Reading a Binder Interface: An Acidic Helix and the Leucine in Its Midst

The most distinctive residue of this site is a leucine: an oily side chain on a helix crowded with acids, so a binder here has to deal with grease and negative charge at once. The target is a bacterial (2Fe-2S)-binding protein, one of a broad class that carries an iron-sulfur cluster. The binder is a minibinder of 92 residues. Nobody has measured binding here; the structures and the effects described are all output from a model that predicts structure.

Target sequence: MPHIKFLPCGLEGEVAEGTTILEASEELDLLGVAGLEIPDGCTRQCECCTCRVRIVEGWDNLSEMSDDENDLLADNGADEDDRLSCQAKIHGDVVVWFDGT

Starting binder sequence: QHHFNLNFDKPEDNDRLIDEVIDILREGRSISSMSEEQRRMFYFLREAKKVIGPEIFAELRDGYSEADRRRFNEAMRRHRDRLAAIYVRYAQ

Backbone model:
Amino acid sequence: MPHIKFLPCGLEGEVAEGTTILEASEELDLLGVAGLEIPDGCTRQCECCTCRVRIVEGWDNLSEMSDDENDLLADNGADEDDRLSCQAKIHGDVVVWFDGT
Amino acid sequence: QHHFNLNFDKPEDNDRLIDEVIDILREGRSISSMSEEQRRMFYFLREAKKVIGPEIFAELRDGYSEADRRRFNEAMRRHRDRLAAIYVRYAQ
Repeated sequence: MPHIKFLPCGLEGEVAEGTTILEASEELDLLGVAGLEIPDGCTRQCECCTCRVRIVEGWDNLSEMSDDENDLLADNGADEDDRLSCQAKIHGDVVVWFDGT
Repeated sequence: QHHFNLNFDKPEDNDRLIDEVIDILREGRSISSMSEEQRRMFYFLREAKKVIGPEIFAELRDGYSEADRRRFNEAMRRHRDRLAAIYVRYAQ
């Protein structure tokens, strides 16, 4: 099973292959002590960047960006290491940064 | 049909659905494998955690003992008005 770690909070664990980064954060957060809440202002419809996270490691272990995700991130001034957590599906080990900013 | 019904006066009535959600997570299965009722319970519990506190939820991860169940259900009774307001958001 893919392993995901969220920084700086330290939440981590195993998730089913094909889980989105956003879903992984929700699944791991419920039973964890460290709180993690990644917003999904457009309800995961790839219409906003509120679920934006930074990929620290394992970029190539995520699903390929769609043209819609790429255009939305570019239009909102995102860095080249950013993904929309509601769109990026996990296929291997990944380390993700989200600090609420 | 969205039949997500919680009983805040007798929280033990909710134990089966809560156990189903916790078991899915402990098995490493994703939210996508949950039924609609289970998914609504999952998101309700995430909000409930903010009211009740994380320590009670962390105890559920290792096994839902009778003592853990009583503590959780007592917390549900203690905070029933706030939790019922949260529930309304997910009952539709």

That leucine is the target's Leu30. Around it lie the target's Glu23, Glu26, Glu27 and Asp29, and beside it runs a loop with Leu31, Gly32 and Val33. In the starting model, three parts of the binder meet this surface. Helix 1 brings Ile22 and Leu25, and the loop after it brings Ile31. Helix 2 supplies the most contacts, through Phe42, Tyr43, Leu45, Arg46, Lys49 and Lys50. Helix 3 adds Arg61. Each mutant below is compared with the running best, which at first is the starting design.

What does the swap arginine 61 to valine, on helix 3, do to the interface?

Result: predicted binding is unchanged, and the running best stays as it is. Arg61 lies against the target's Leu31, and Val61 does the same. A likely reason is that an oily neighbor can be covered by valine as well as by the carbon chain of an arginine.

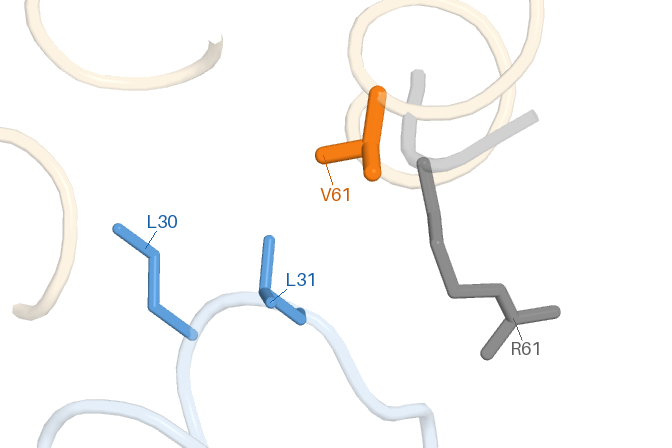
Arginine 61 to valine, with the old side chain in gray, the new one in orange and the target's Leu30 and Leu31 in blue. The close-ups each come from a single predicted structure, whose polar contacts are dashed; the text follows the consensus of the predictions, so the two can differ.

Next, two swaps together: leucine 25 to alanine on helix 1, and phenylalanine 57 to lysine on helix 3. How does this mutant fare?

Result: a large predicted loss, so neither swap is kept. Leu25 rests on the target's Glu27 and Leu31, while Phe57 has no lasting contact. The model finds no dependable pose for the mutant, so its new contacts cannot be read. Alanine may be too small to cover Leu31, but the lysine came along too, and the two effects cannot be separated.

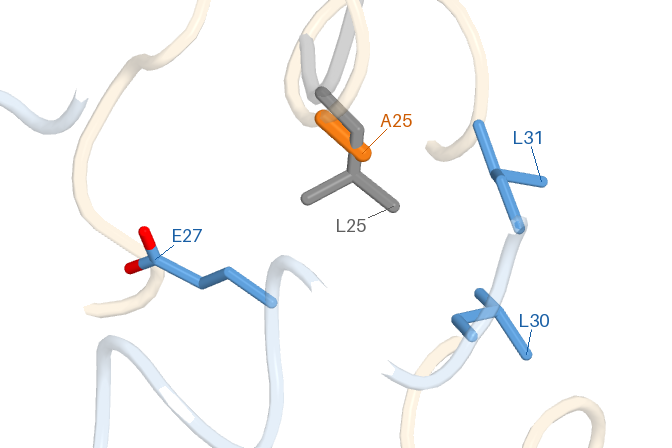
Leucine 25 to alanine, laid onto the earlier design's pose, near the target's Glu27, Leu30 and Leu31.

Phenylalanine 42 to tyrosine, on helix 2, adds a single hydroxyl group. Does the interface notice?

Result: predicted binding is greatly reduced, and phenylalanine stays. Phe42 sits against the target's Glu26, Glu27 and Leu30, and the tyrosine mutant has no trustworthy pose. The added polar group may suit this partly oily spot poorly, though the contacts alone do not prove it.

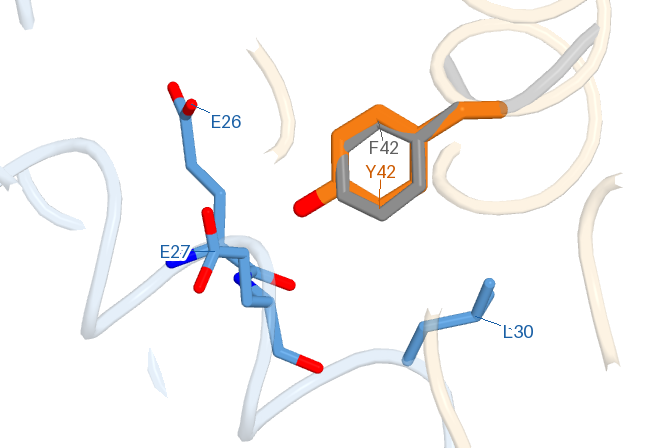
Phenylalanine 42 to tyrosine, laid onto the earlier design's pose, near the target's Glu26, Glu27 and Leu30.

What if leucine 25 to glutamate is paired with serine 30 to leucine, in the loop after helix 1?

Result: another large predicted loss, and both swaps are dropped. Leu25 covers the target's Glu27 and Leu31; Ser30 only grazes Ala16, Thr19 and Glu27. Again no reliable pose emerges. A glutamate at 25 would put negative charge next to the target's Glu27, which probably hurts, but the share due to leucine 30 is unknown.

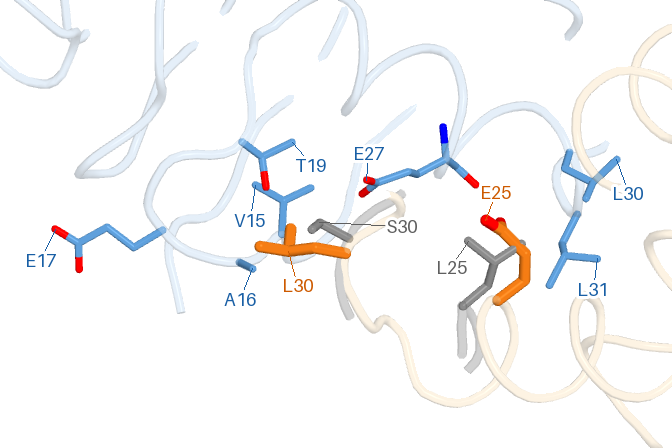
Leucine 25 to glutamate and serine 30 to leucine, laid onto the earlier design's pose, with target residues including Ala16, Thr19, Glu27 and Leu31.

Can an oily side chain stand in for a charged one at arginine 46 to isoleucine, on helix 2?

Result: a predicted loss, and arginine remains. Arg46 packs against the target's Glu26, forms a salt bridge with Asp29 and hydrogen-bonds to the backbone of Leu36. Ile46 instead touches Glu27 and Leu28, and the whole binder shifts. Ser30 and Tyr43 find new partners around the target's Glu12 and Glu14, while Ile31 loses its backbone hydrogen bond to Glu27. The likeliest reason is that isoleucine has no positive charge to offer Asp29.

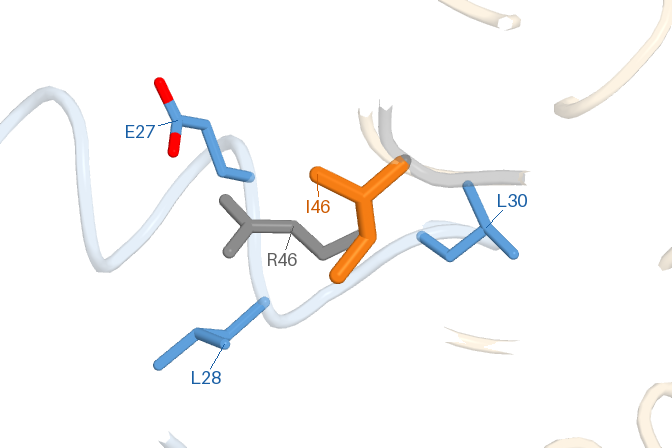
Arginine 46 to isoleucine, with the old binder laid onto the new pose, near the target's Glu27, Leu28 and Leu30.

Lysine 49 to alanine trims a long side chain on helix 2 to a stub. What follows?

Result: predicted binding falls by a large margin, so lysine is retained. The side chain of Lys49 hydrogen-bonds to the target's backbone at Asp29, Leu30 and Gly32. Alanine has nothing to make those bonds with, a probable reason for the loss. The model settles on no clear pose for it.

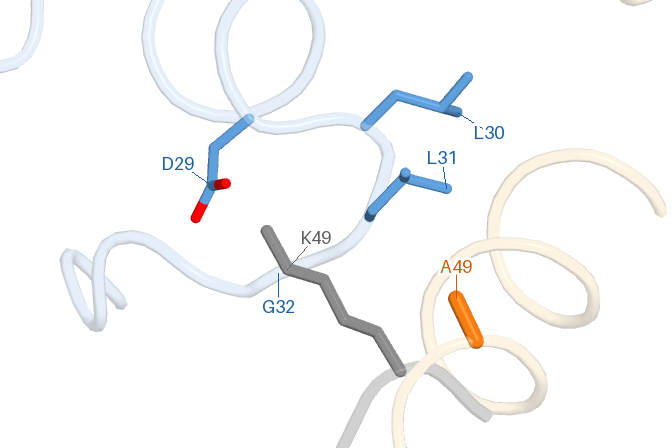
Lysine 49 to alanine, near the target's Asp29, Leu30, Leu31 and Gly32.

How much does the positive charge matter in arginine 29 to leucine, in the loop after helix 1?

Result: predicted binding is unchanged, and the swap is not carried forward. Both Arg29 and Leu29 make only fleeting contact with the target's Glu27. The charge is probably too loosely placed to contribute much here.

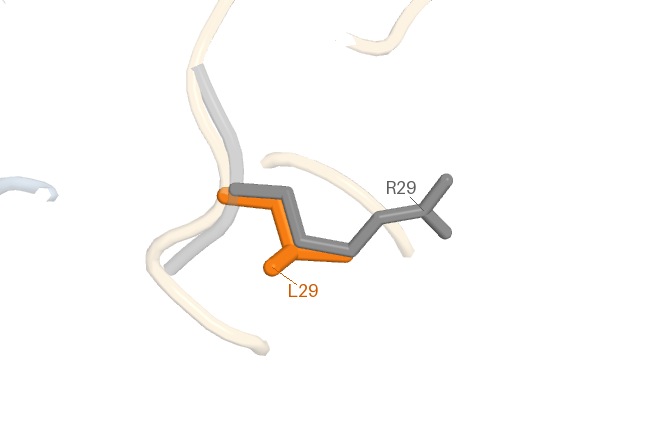
Arginine 29 to leucine, with no target residue close enough to be drawn.

Now arginine 46 to proline on helix 2, together with phenylalanine 57 to isoleucine on helix 3. Where does this pair lead?

Result: a large predicted loss, and the running best is untouched. Arg46 brings its salt bridge to the target's Asp29 and its hydrogen bond to the backbone of Leu36; Phe57 has no firm contact to lose. The mutant's pose is too uncertain to interpret. Proline fits badly inside a helix and carries no charge, so it is a natural suspect, but the pair does not isolate it.

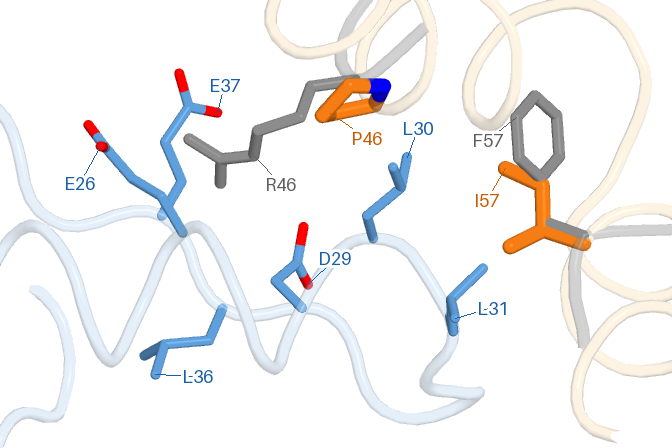
Arginine 46 to proline and phenylalanine 57 to isoleucine, laid onto the earlier design's pose, with target residues including Glu26, Asp29 and Leu36.

What do two swaps on helix 4, alanine 85 to glutamate and valine 88 to alanine, do together?

Result: no predicted change, and neither is adopted. None of the four side chains, old or new, has a steady contact with the target. That distance from the interface is the simplest explanation.

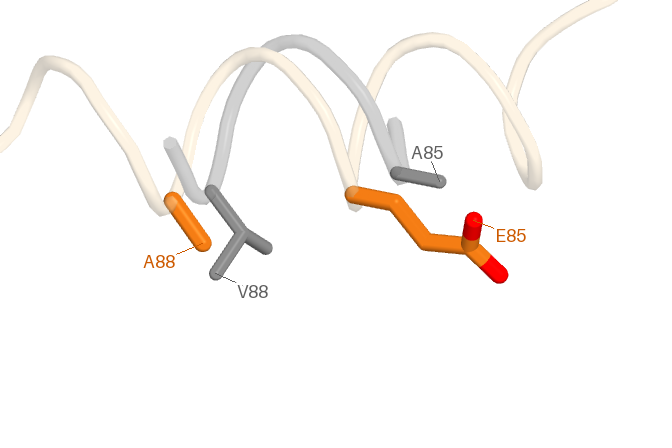
Alanine 85 to glutamate and valine 88 to alanine, with no target residue close enough to be drawn.

Phenylalanine 57 to histidine is tried by itself on helix 3. Does a smaller, more polar ring alter the picture?

Result: predicted binding holds level, and phenylalanine stays. Phe57 has no steady partner in this model, whereas His57 lies against the target's Val33. The new contact brings no visible benefit, perhaps because a polar ring gains little from an oily valine.

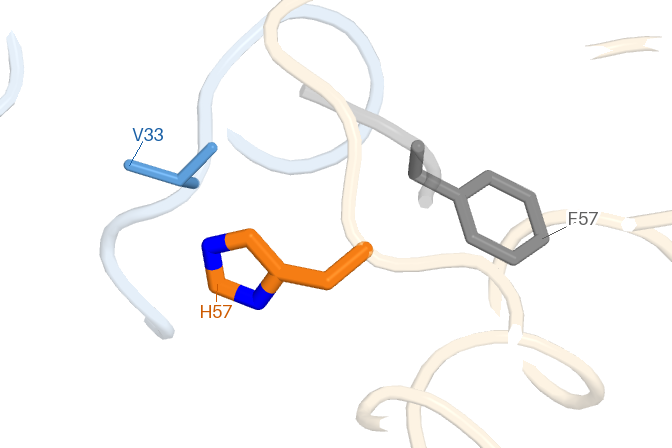
Phenylalanine 57 to histidine, with the old binder laid onto the new pose, near the target's Val33.

What becomes of the interface with lysine 49 to proline?

Result: a large predicted loss; lysine is kept. Lys49 hydrogen-bonds to the target's backbone at Asp29, Leu30 and Gly32. Like alanine, proline has no side-chain group that could replace those bonds, which probably accounts for much of the damage. This mutant also lacks a believable pose.

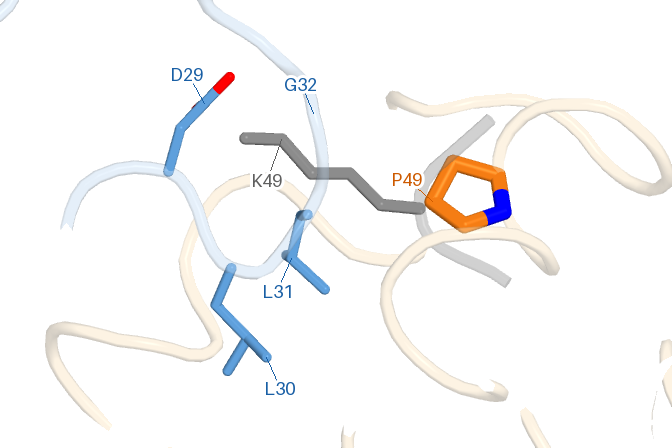
Lysine 49 to proline, near the target's Asp29, Leu30, Leu31 and Gly32.

Alanine 85 to glutamate now appears alone, on helix 4. What does it do without its earlier partner?

Result: predicted binding is unchanged, and alanine remains. Position 85 has no steady contact before or after. Elsewhere, Arg46 loses its hydrogen bond to the backbone of the target's Leu36, with no cost showing in the outcome. A site this remote probably has little direct say.

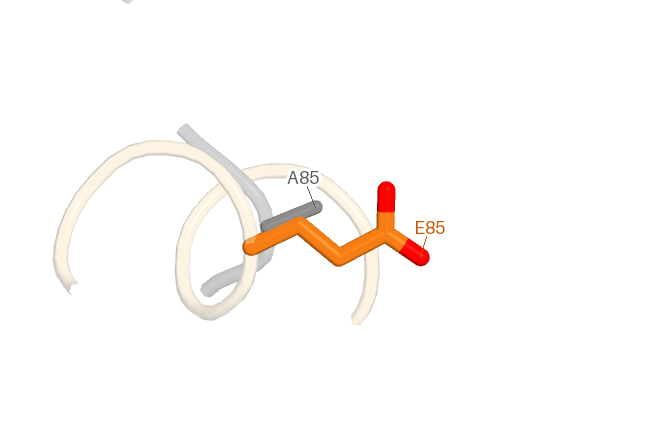
Alanine 85 to glutamate, with no target residue close enough to be drawn.

Glutamate 55 to histidine removes a negative charge from helix 3. Is that felt across the interface?

Result: the prediction shows no change, so glutamate stays. Glu55 has no steady contact, and His55 just reaches the target's Val33. Lys49 gains a salt bridge with Asp29 while Arg46 loses its hydrogen bond to the backbone of Leu36. These shifts may offset each other, but the contacts do not settle it.

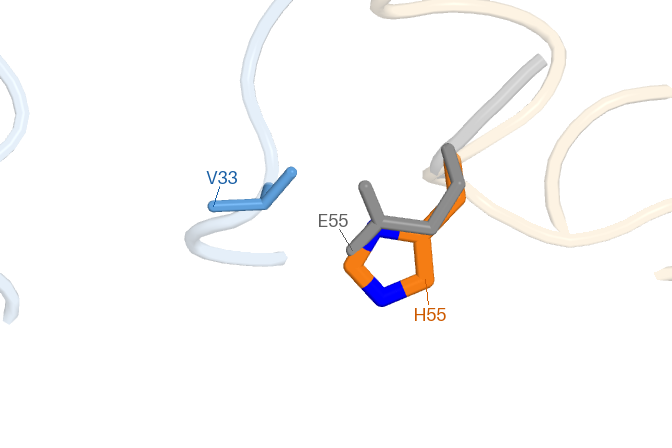
Glutamate 55 to histidine, near the target's Val33.

Serine 32 to arginine puts a long, positive side chain in the loop between helices 1 and 2. What does it bring?

Result: a predicted gain, and this mutant becomes the running best. Ser32 has no steady contact; Arg32 packs against the target's Glu23 and forms a salt bridge with it. Opposite charges meeting is the likely reason, even with the target's positive Lys89 close by. Other contacts move as well: Ser30 hydrogen-bonds to Glu27, Lys49 gains a salt bridge with Asp29, and Arg46 trades its bond to the backbone of Leu36 for one to the backbone of Glu26.

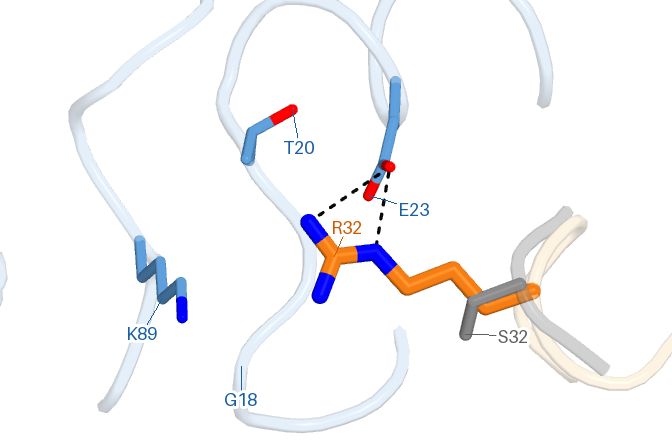
Serine 32 to arginine, near the target's Gly18, Thr20, Glu23 and Lys89.

With arginine 32 in place, serine 30 to proline is combined with phenylalanine 57 to histidine. How do they do together?

Result: predicted binding is reduced, and both swaps are left behind. Ser30 hydrogen-bonds to the target's Glu27; Pro30 rests on Ala16 instead. Phe57, which now packs on Leu30, gives way to a histidine against Val33. Arg32 also leaves Glu23 for Thr19 and the backbone of Glu17. Proline cannot replace serine's hydroxyl, a plausible part of the loss, but the two swaps are not separated.

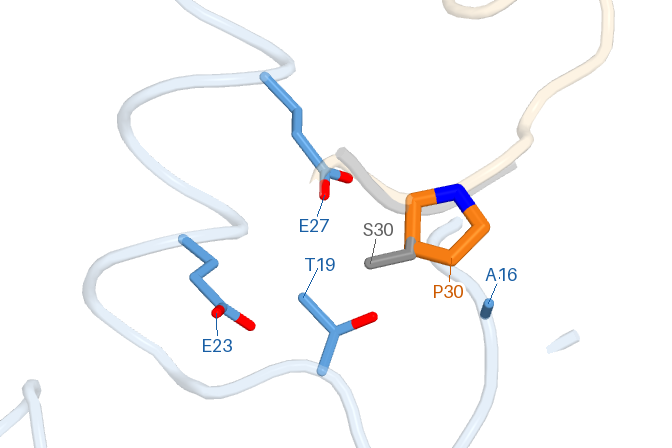
Serine 30 to proline, near the target's Ala16, Thr19, Glu23 and Glu27.

Two oily-for-oily swaps come next: leucine 25 to isoleucine on helix 1 and leucine 60 to phenylalanine on helix 3. What is their joint effect?

Result: a predicted gain, and both join arginine 32 in the running best. Leu25 packs on the target's Glu27 and Leu30, Ile25 on Glu27 and Leu31. Both Leu60 and Phe60 cover Leu31. The larger aromatic ring may cover that leucine better, but neither swap was tried alone, so the credit is shared. The gain comes despite the loss of Ser30's hydrogen bond to Glu27 and Leu45's contact with Leu30.

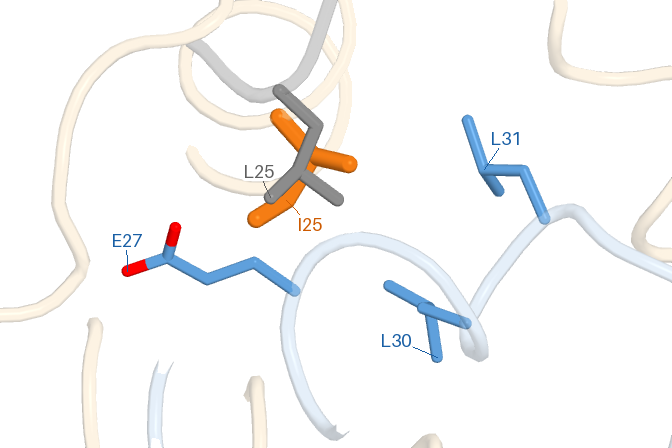
Leucine 25 to isoleucine, near the target's Glu27, Leu30 and Leu31.

Arginine 26 to glutamate reverses a charge on helix 1, and valine 88 to alanine trims helix 4. What does this pair do?

Result: a predicted loss, and neither swap is kept. Arg26 scarcely meets the target's Leu31, while Glu26 packs on it. In exchange, Arg61 loses both its packing on Leu31 and its hydrogen bond to that residue's backbone, and Lys49 no longer packs on Leu30. Negative charge brought toward an acidic surface is a reasonable suspect. Position 88 has no steady contact either way.

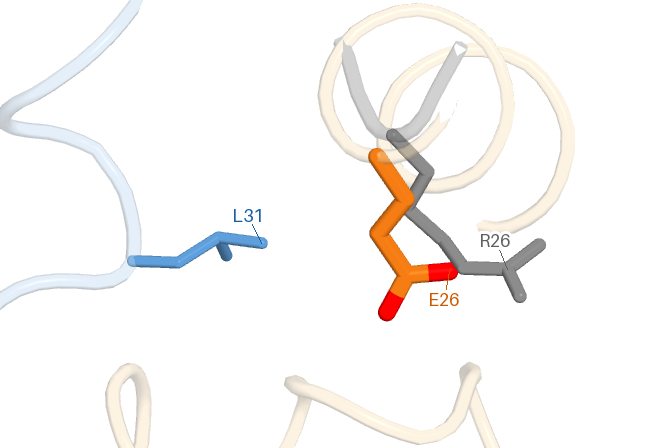
Arginine 26 to glutamate, near the target's Leu31.

Arginine 46 to tyrosine offers an aromatic ring with a hydroxyl on helix 2. Is that a fair exchange?

Result: predicted binding is reduced, and arginine holds its place. Arg46 packs on the target's Glu26 and has a salt bridge with Asp29. Tyr46 keeps the packing and hydrogen-bonds to the backbone of Leu36, but the salt bridge is gone. As with isoleucine, the missing positive charge is the probable reason, and Ser30's regained hydrogen bond to Glu27 does not make up for it.

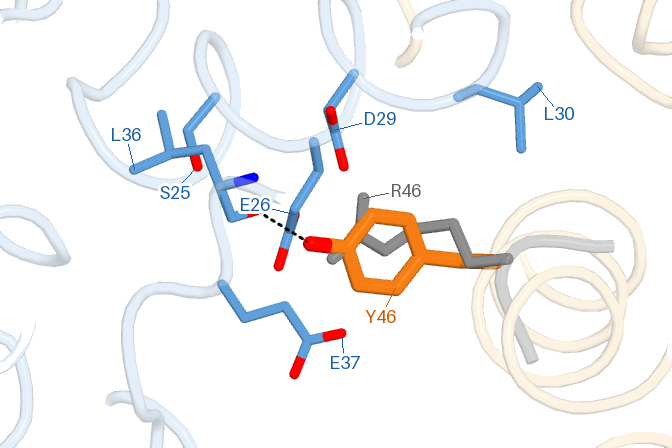
Arginine 46 to tyrosine, with target residues including Glu26, Asp29, Leu36 and Glu37.

What does arginine 26 to glutamate do when valine 88 is left alone?

Result: a large predicted loss, and arginine 26 remains. Arg26 has only a passing contact with the target's Leu31, and Glu26 has no steady one. Arg61 again loses its hydrogen bond to the backbone of Leu31, though Phe57 now packs on that leucine. The charge reversal alone is enough to do harm, probably because the target's surface is already so negative. Why the loss is larger here than in the pair is not explained by the contacts.

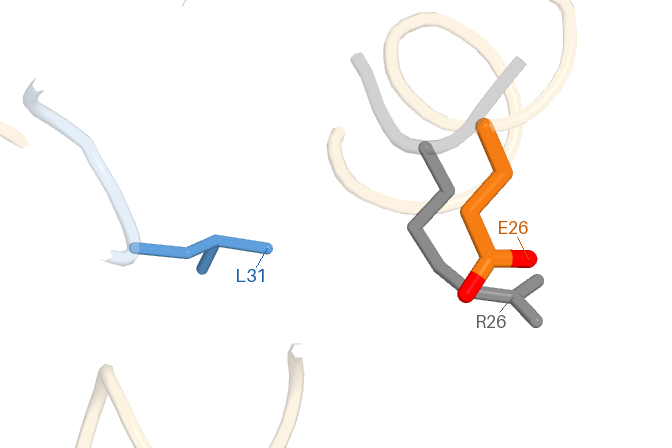
Arginine 26 to glutamate, near the target's Leu31.

The overall best is therefore the running best with three swaps from the start: leucine 25 to isoleucine, serine 32 to arginine and leucine 60 to phenylalanine. Its predicted gain over the starting design is large.

Final binder sequence: QHHFNLNFDKPEDNDRLIDEVIDIIREGRSIRSMSEEQRRMFYFLREAKKVIGPEIFAEFRDGYSEADRRRFNEAMRRHRDRLAAIYVRYAQ

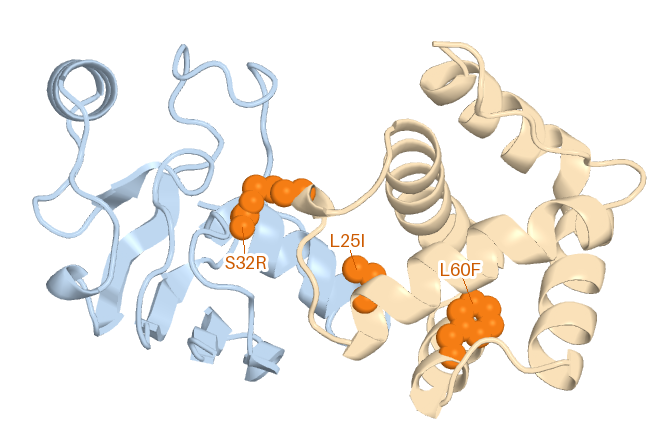
The whole final complex, with the target in pale blue, the binder in pale orange and the side chains that differ from the start as orange spheres.

What does this target want from a binder? The predictions favor positive side chains facing its acids and oily ones over its leucines. Position 49 wants lysine, which reaches the target's backbone around Leu30; alanine and proline both bring large predicted losses. Position 46 wants arginine opposite Asp29: isoleucine and tyrosine each do worse, and proline fails in a pair. Position 32 gains from an arginine that can meet Glu23.

Among the oily positions, 42 favors phenylalanine, and even tyrosine is costly. Position 25 seems to want a full-sized oily side chain, since isoleucine appears in a winning pair while alanine and glutamate appear in losing ones, though none was tested alone. Phenylalanine at 60 shares its credit with isoleucine 25. Ile31, Tyr43 and Lys50 also touch the target in the final model, but were never varied, so their worth is untested.

The clearest thing to avoid is new negative charge near the acidic helix: glutamate at 26 is harmful by itself. Changes at serine 30 have appeared only in losing pairs, so caution there is sensible but unproven. Positions 29, 55 and 85 tolerate the single swaps tried, as do 57 with histidine and 61 with valine. Those tests were all made before arginine 32 arrived, and Phe57 and Arg61 both have firm contacts in the final model, so that tolerance may not carry over.